Reading a Helical Binder Against a DUF2267 Domain

The target surface in this guide is a mostly helical patch crossed by short loops. Acidic residues dominate much of it, with a greasy pocket, an exposed tryptophan and a few basic residues alongside. The target is a DUF2267 domain-containing protein from Sphingomonadales, and the binder is a 63-residue minibinder. Structures and binding effects here are all computed; none has been measured in a laboratory.

Target sequence: MSALGLRQFDKAVQDANIWLDDLMRALDWDDKARAFRLLRSTLHALRDRLPVAEAVDLSAQLPTLIRGVYFEGWTPRATPTNEKTAEDFADKIDGAFPEGLNIDPITLVEGALEVIASHVSEGEIDNVKGCLPPDIRSLWPRTMA

Starting binder: MNYFAYFRRILIRLQQGDPGPKKRRKQYRRLHRKLKAAADGPNPEEVQLQALRDFLEEVRAEQ

A model of the two together, with the target as the first chain:
Amino acid sequence: MSALGLRQFDKAVQDANIWLDDLMRALDWDDKARAFRLLRSTLHALRDRLPVAEAVDLSAQLPTLIRGVYFEGWTPRATPTNEKTAEDFADKIDGAFPEGLNIDPITLVEGALEVIASHVSEGEIDNVKGCLPPDIRSLWPRTMA
Amino acid sequence: MNYFAYFRRILIRLQQGDPGPKKRRKQYRRLHRKLKAAADGPNPEEVQLQALRDFLEEVRAEQ
Repeated sequence: MSALGLRQFDKAVQDANIWLDDLMRALDWDDKARAFRLLRSTLHALRDRLPVAEAVDLSAQLPTLIRGVYFEGWTPRATPTNEKTAEDFADKIDGAFPEGLNIDPITLVEGALEVIASHVSEGEIDNVKGCLPPDIRSLWPRTMA
Repeated sequence: MNYFAYFRRILIRLQQGDPGPKKRRKQYRRLHRKLKAAADGPNPEEVQLQALRDFLEEVRAEQ
């Protein structure tokens, strides 16, 4: 008996919740909606900054519901954008928090990228980092160990 | 152990409790950079704690 009528739908929701729980734990947040806004806006900033082919390659490793969110509102013809600094890249999340953030976007985006990197193959993360300027690449976690 | 992940949570809590004036964001960014660099260096916990203490003293002296 699936709560949503299909086990695949239950799995999609469960996988999305795993990512959000990881992010809430990484930030010590108890507001799942806030964590979702951070993850969504970080994924959108990343998608927009990558060459289109790499943005599509990354999408293949996202769970179904997160992948749908990742593609929401995308304008591939305007991709990649041209942020060169960690500040300019991370500031892209400001629009997801209309009441304002009390926290530096760089700190939050680092946490979100850590969660993304923990769910995506090391090889794909290396490919993504190779497409980014050094200052933006530095937002990603180092090799775990 | 990921020494930086632990201090990142501390940095988040500090900002939630005392966001401060506009210039304080730059001070938090400086602290963040020091904490991150220290995580890869020798004696990471000791160096990160000293960076945090130095930051707190700087902020206190401004008030």

Two binder helices do most of the work. On helix 1, Arg8 pairs with target Glu110 and Glu114, Ile12 fills a pocket of Leu27, Ile103, Thr107 and Leu108, and Arg13 pairs with Asp28. On helix 2, Arg29 faces Glu87, Asp91 and Asp104, Lys36 meets Glu110, and Asp40 pairs with Arg142. Each variant below is compared with the parent, the best design so far.

Problem: Binder Arg8, on helix 1, forms salt bridges with target Glu110 and Glu114 and packs against Thr107, Glu110 and Gly111. Indicate whether R8D raises, lowers or preserves predicted binding.

Solution: Lowers it, by a large predicted margin, so the parent stays. The variant has no reliable modelled pose, so new contacts can't be read. The likely reason is charge: Asp puts a negative group where the target is already negative.

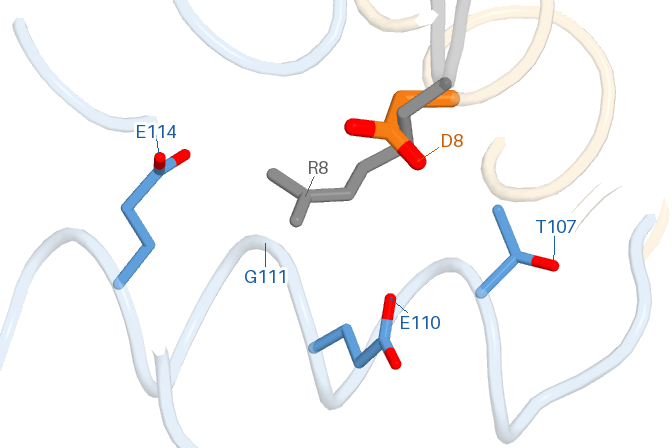
R8D, laid onto the earlier design's pose, with the old side chain gray, the new one orange and target residues Thr107, Glu110, Gly111 and Glu114 blue. Dashes in these pictures mark polar contacts in a single prediction; the text counts only contacts that most of the models share.

Problem: I12M/K36E changes both helices. Ile12 sits in the pocket of Leu27, Ile103, Thr107 and Leu108; Lys36 has a salt bridge to Glu110, and its side chain hydrogen-bonds the backbone of Ser138. We need a binder at least as good as the parent. Is this variant predicted to clear that bar?

Solution: No, it is predicted to fall far short, and the parent is kept. Its placement is too uncertain to show new contacts. Glu36 would probably repel Glu110, but the pair doesn't reveal how much Met12 contributes.

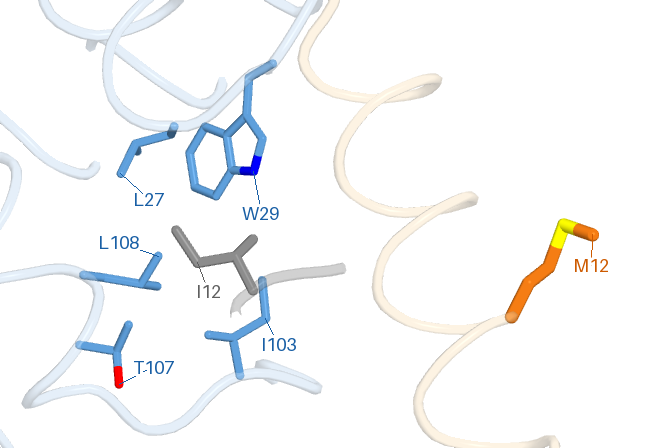
I12M, laid onto the earlier design's pose, near target residues Leu27, Trp29, Ile103, Thr107 and Leu108.

Problem: Gln15, on helix 1, packs on target Ile103, and its side chain hydrogen-bonds the backbone of Asp104. Is the Q15D variant predicted to bind the target more strongly?

Solution: No, it is expected to bind more weakly, and the parent is unchanged. No trustworthy pose emerges. A plausible cause is the new negative charge beside Asp104.

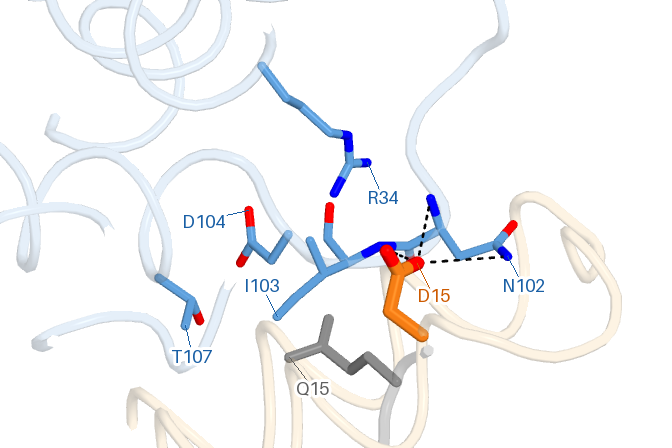
Q15D near target residues Arg34, Asn102, Ile103, Asp104 and Thr107.

Problem: R8M/R9Y replaces two neighboring arginines. Arg8 holds Glu110 and Glu114, while Arg9 packs on target Ala26. Is predicted binding gained or reduced?

Solution: Reduced, and greatly, so the parent remains. The modelled complex is not settled enough to list contacts. Met8 can offer bulk but no charge to the two glutamates, which probably hurts; the part played by Tyr9 can't be separated.

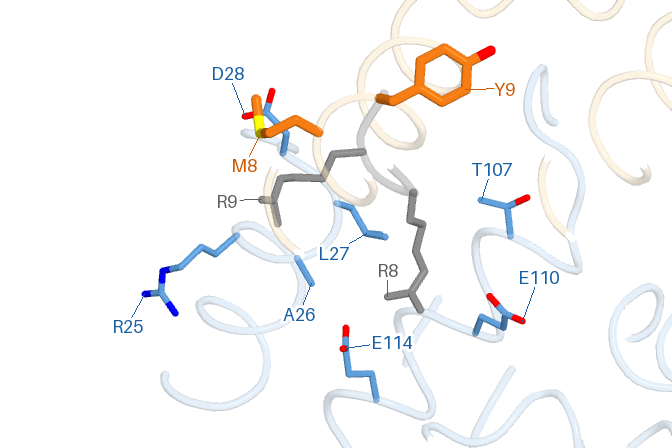
R8M and R9Y, laid onto the earlier design's pose, near target residues Arg25, Ala26, Leu27, Asp28, Thr107, Glu110 and Glu114.

Problem: Q15I/Q16N alters adjacent helix 1 positions. Gln15 contacts Ile103 and the Asp104 backbone; Gln16 hydrogen-bonds target Trp29 and also packs on Ile103. Is the double mutation predicted to be harmful or helpful?

Solution: Harmful, apparently, and strongly so. The parent carries on. The prediction doesn't settle on one arrangement. Ile15 has no polar group to replace the hydrogen bond at Asp104, a likely cost, though Asn16 may share the blame.

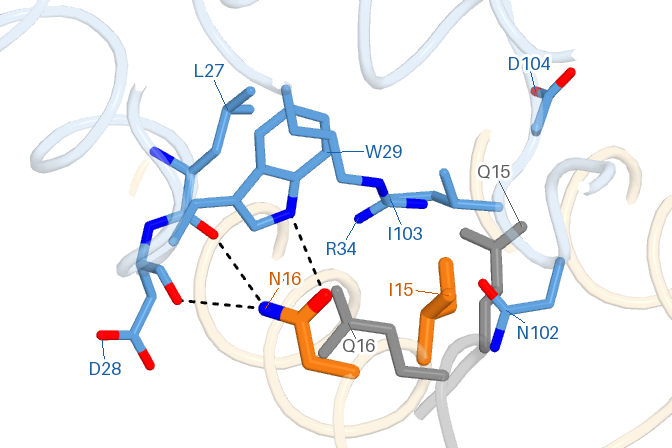
Q15I and Q16N near target residues Leu27, Asp28, Trp29, Arg34, Asn102, Ile103 and Asp104.

Problem: Arg29, on helix 2, forms salt bridges with target Glu87, Asp91 and Asp104 and packs on Glu87, Asp104 and Ile106. Does R29H confer improved predicted recognition of the target?

Solution: No; predicted recognition is about the same, and the parent is retained. His29 hydrogen-bonds Glu87 and Asp104 and packs on Glu87 and Ile106. Elsewhere, His32 gains contacts with Ile106 and Thr107, while Asn2 loses its hydrogen bond to Glu114. Probably a polar ring that still engages the acidic residues makes up for much of what the arginine provided.

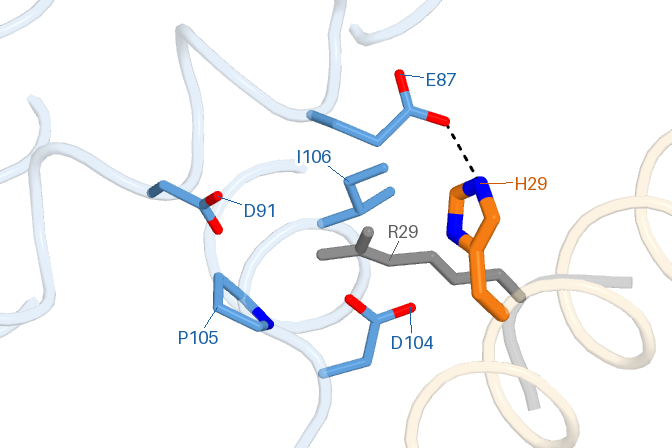
R29H near target residues Glu87, Asp91, Asp104, Pro105 and Ile106.

Problem: R13S/Q15F removes the Arg13 salt bridge to target Asp28 and replaces Gln15, which touches Ile103 and the Asp104 backbone. Indicate whether it raises, lowers or preserves predicted binding.

Solution: Lowers it, by a wide predicted margin. The parent stands. No dependable pose is available. Ser13 can't pair with Asp28 by charge, and Phe15 can't replace the glutamine's side-chain hydrogen bond; either loss, or both, may matter.

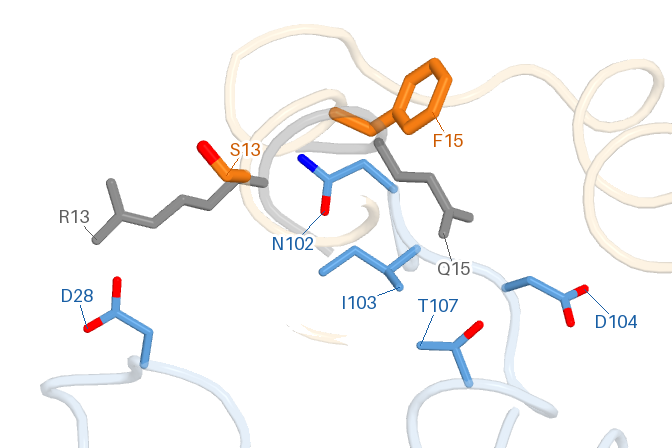
R13S and Q15F near target residues Asp28, Asn102, Ile103, Asp104 and Thr107.

Problem: F4R/Q15F joins a change near the start of helix 1, where Phe4 packs on target Glu110, to the same Phe at position 15. Is this variant predicted to be at least as good as the parent?

Solution: No, it is predicted to fall far short, so nothing is carried forward. The model leaves the new contacts undefined. Arg4 might be expected to suit Glu110, but any such benefit doesn't rescue the pair. Losing the polar Gln15 is one possible reason.

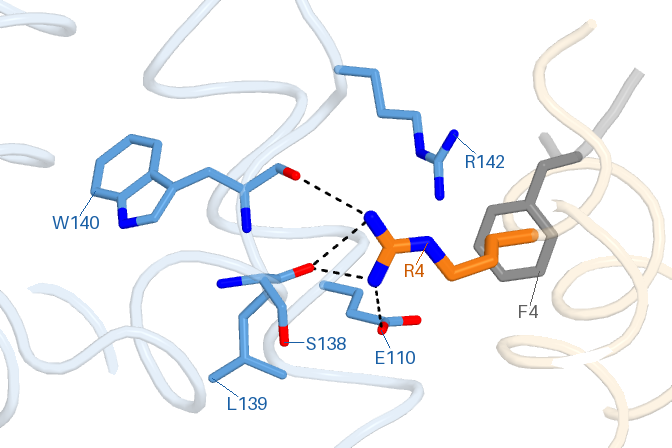
F4R near target residues Glu110, Ser138, Leu139, Trp140 and Arg142.

Problem: K36E now appears alone. Lys36, on helix 2, packs on and pairs with target Glu110 and hydrogen-bonds the Ser138 backbone through its side chain. Is the variant predicted to bind more strongly?

Solution: No, it is predicted to bind much more weakly, and the parent stays. Again the pose is unresolved. With no second mutation to cloud matters, reversing the charge opposite Glu110 is the likely culprit.

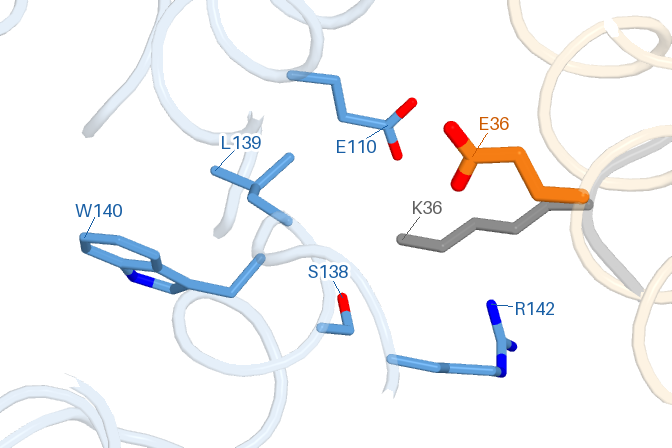
K36E, laid onto the earlier design's pose, near target residues Glu110, Ser138, Leu139, Trp140 and Arg142.

Problem: R8S puts a small, neutral, polar side chain where Arg8 pairs with target Glu110 and Glu114. Is predicted binding gained or reduced?

Solution: Reduced, by a large predicted margin; the parent is kept. The new side chain can't be placed with confidence. Ser8 brings no repelling charge, so losing the positive one appears to be costly enough.

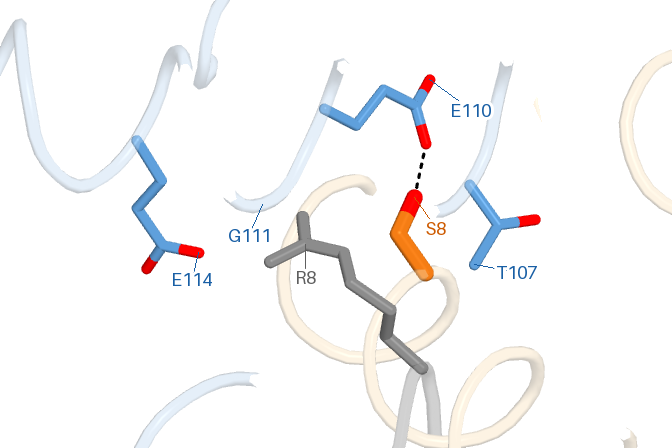
R8S near target residues Thr107, Glu110, Gly111 and Glu114.

Problem: Gln16, late in helix 1, hydrogen-bonds target Trp29 and packs on Ile103. Is Q16L predicted to be harmful or helpful?

Solution: Harmful, apparently, though the predicted drop is less severe than for R8S. The parent remains. The modelled interface is unclear. Leu16 could still offer a greasy surface to Ile103, but it can't hydrogen-bond Trp29, which probably explains the loss.

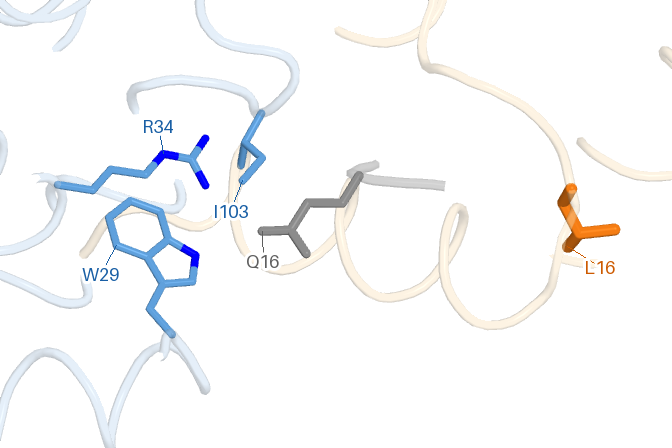
Q16L, laid onto the earlier design's pose, near target residues Trp29, Arg34 and Ile103.

Problem: Q16Y tests an aromatic side chain at the same place, one that keeps a polar hydroxyl. Does it confer improved predicted recognition?

Solution: No, recognition is predicted to worsen, and the parent is unchanged. The pose is uncertain here too. The larger, rigid ring may fit poorly in a space that held glutamine.

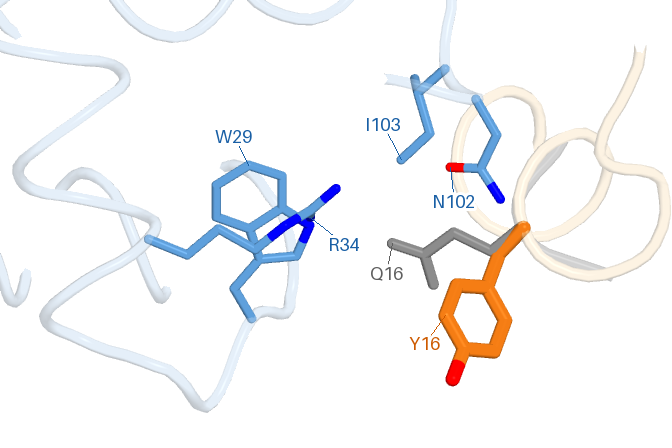
Q16Y near target residues Trp29, Arg34, Asn102 and Ile103.

Problem: F4Y/R25D changes Phe4, which packs on target Glu110, and helix 2 residue Arg25, which packs on Asp104. Indicate whether it raises, lowers or preserves predicted binding.

Solution: Lowers it, and the predicted loss is large. The parent holds. No contacts can be assigned reliably. Asp25 would place like charges together near Asp104, a probable problem, but the contribution of Tyr4 is unknown.

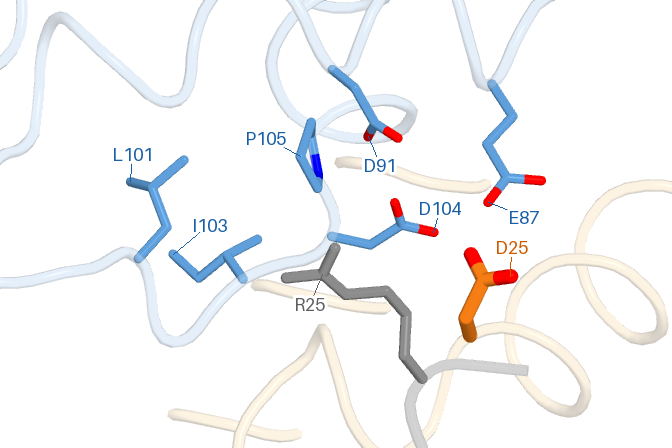
R25D, laid onto the earlier design's pose, near target residues Glu87, Asp91, Leu101, Ile103, Asp104 and Pro105.

Problem: F4L/Q16E trims Phe4, which packs on target Glu110, and gives position 16 a negative charge in place of the glutamine that touches Trp29 and Ile103. Is this variant predicted to be at least as good as the parent?

Solution: Yes, and it is predicted to surpass it, becoming the new parent. Glu16 keeps the hydrogen bond to Trp29 and the packing on Ile103, and adds a salt bridge to target Arg34. Leu4 makes no steady contact. The added charge pairing is a likely source of the gain, though the two mutations aren't tested apart.

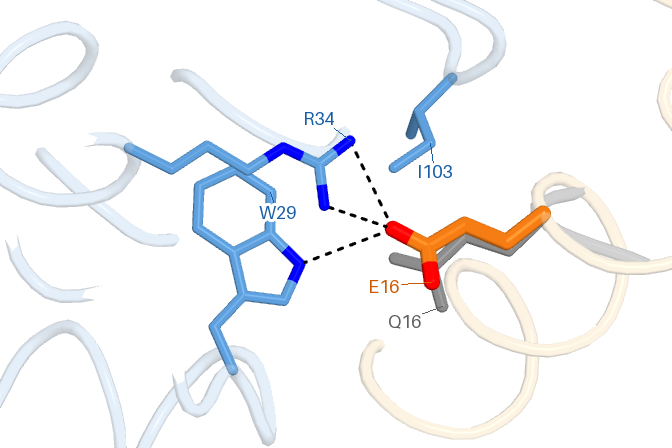
Q16E near target residues Trp29, Arg34 and Ile103.

Problem: Q15A/R25Y acts on the new parent. Gln15 still touches Ile103 and the Asp104 backbone; Arg25 packs on Asp104, and its side chain hydrogen-bonds the Leu101 backbone. Is the variant predicted to bind more strongly?

Solution: No, it is predicted to bind far more weakly, so the F4L/Q16E parent continues. Its pose can't be trusted in detail. Ala15 lacks the polar group and Tyr25 lacks the positive charge; which matters more is unclear.

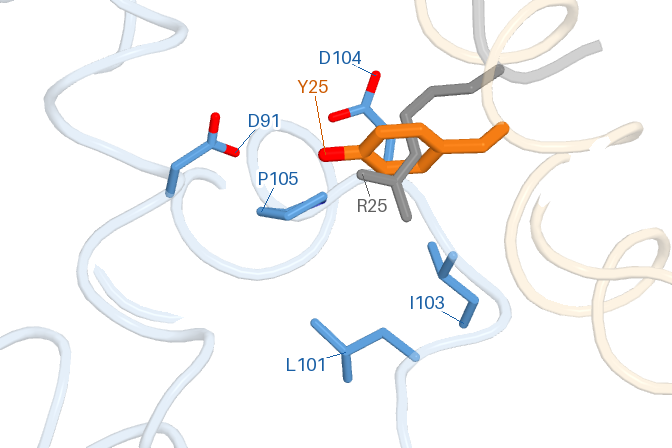
R25Y near target residues Asp91, Leu101, Ile103, Asp104 and Pro105.

Problem: R9L/E16M replaces Arg9, which packs on target Ala26 and Leu27, and Glu16, which contacts Trp29, Arg34 and Ile103. Is predicted binding gained or reduced?

Solution: Reduced, again greatly, and the parent stays. The model offers no firm contacts. Met16 can't form a salt bridge with Arg34, which is a probable cost; the effect of Leu9 remains hidden.

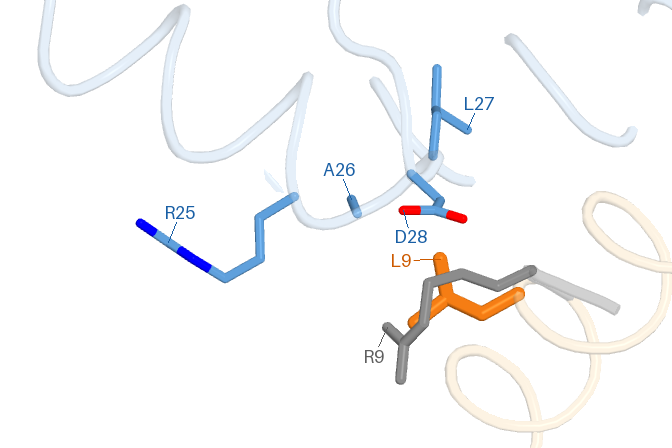
R9L near target residues Arg25, Ala26, Leu27 and Asp28.

Problem: G17A/P21G edits the turn between helices 1 and 2. In the parent, neither Gly17 nor Pro21 has a steady target contact. Is the pair predicted to be harmful or helpful?

Solution: Helpful, apparently, by a large predicted margin, and it becomes the parent. Ala17 still touches nothing, and Gly21 only grazes Asn102. However, the backbones of Gln15 and Asp18 now hydrogen-bond target Asn102, while Pro19 loses its packing there. A better-settled turn may be the reason, with credit shared between the two mutations.

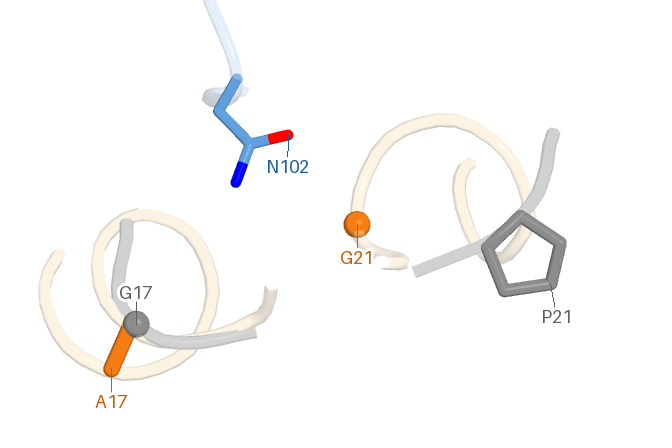
G17A and P21G, with the old binder laid onto the new pose, near target residue Asn102.

Problem: Gln48 lies on helix 3, away from the target. Does Q48M confer improved predicted recognition?

Solution: Yes, predicted recognition improves, and the variant becomes the parent. Yet Met48 makes no steady target contact either, so the interface doesn't explain the gain. An effect within the binder is possible but not shown.

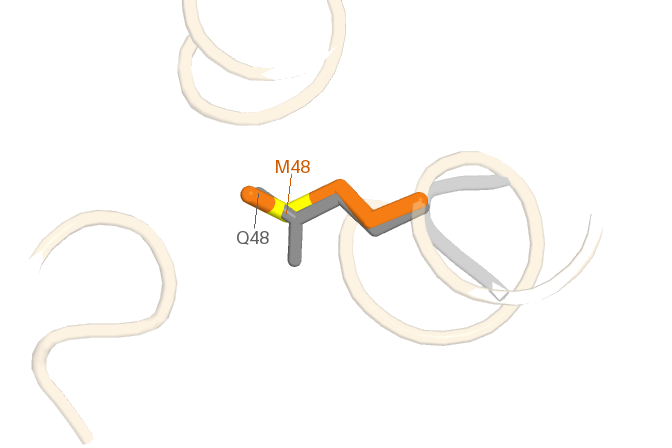
Q48M on helix 3, with no target residue close enough to be drawn.

Problem: R29V/H32Q changes two helix 2 residues. Arg29 pairs with target Glu87 and Asp104; His32 packs on Ile106, Thr107 and Glu110 and hydrogen-bonds Glu110. Indicate whether the variant raises, lowers or preserves predicted binding.

Solution: Lowers it, by a large predicted margin, and the parent survives. Val29 still packs on Asp104 and Ile106 but loses both salt bridges. Gln32 keeps its hydrogen bond to Glu110 but not the packing. New contacts by Arg9, Gln15 and Arg25 don't compensate. Loss of charge at position 29 is a likely factor, though His32 changes too.

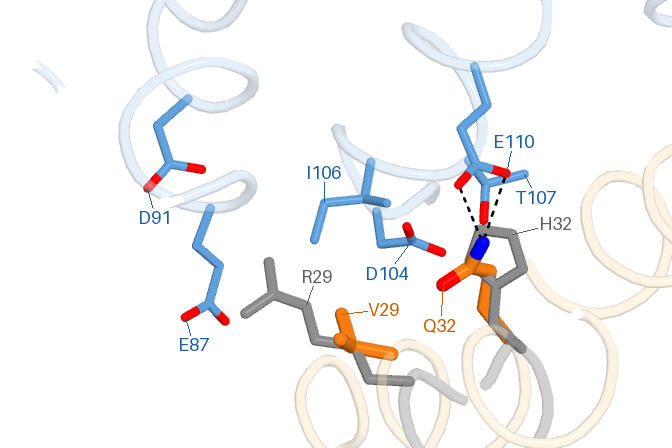
R29V and H32Q near target residues Glu87, Asp91, Asp104, Ile106, Thr107 and Glu110.

The best design overall is therefore the Q48M variant, which carries F4L, Q16E, G17A, P21G and Q48M together. It is predicted to bind far more strongly than the starting binder.

Final binder: MNYLAYFRRILIRLQEADPGGKKRRKQYRRLHRKLKAAADGPNPEEVMLQALRDFLEEVRAEQ

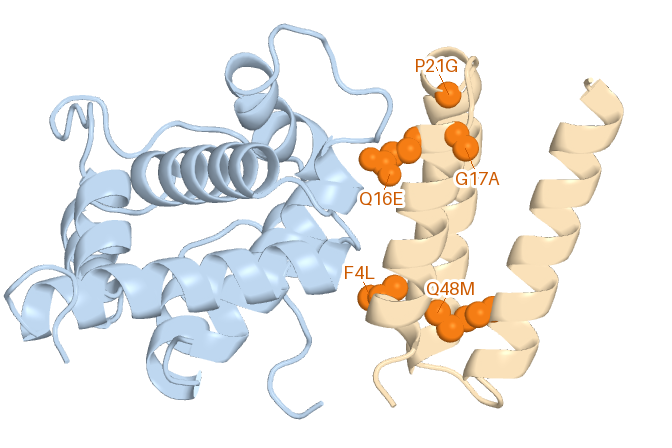
The whole final complex, with the target pale blue, the binder pale orange and the side chains that differ from the start shown as orange spheres.

What does this target want from a binder? The predictions favor positive side chains facing its acidic patch. Position 8 needs arginine for Glu110 and Glu114: acidic, small polar and greasy replacements all fare much worse, though the greasy one is tested only with a partner. Position 36 needs lysine's positive charge near Glu110. At position 29, arginine and histidine look comparable, while valine appears only in a losing pair.

Position 15 favors glutamine, which combines packing on Ile103 with a hydrogen bond to the Asp104 backbone. Aspartate alone weakens predicted binding, and the greasy replacements lose in company. Position 16 favors a polar side chain that reaches Trp29, and glutamate can also pair with Arg34; leucine and tyrosine are poor substitutes. Ile12 fills the greasy pocket, and Arg13 pairs with Asp28, but neither is tested alone. Arg25 also looks worth keeping near Asp104, with the same caution.

The turn between the helices deserves attention, since backbone hydrogen bonds to Asn102 accompany a large predicted gain. Position 4 seems not to need a contact. Above all, the predictions favor avoiding negative charge opposite Glu110 or Asp104, and avoiding greasy side chains where a polar one already holds the target.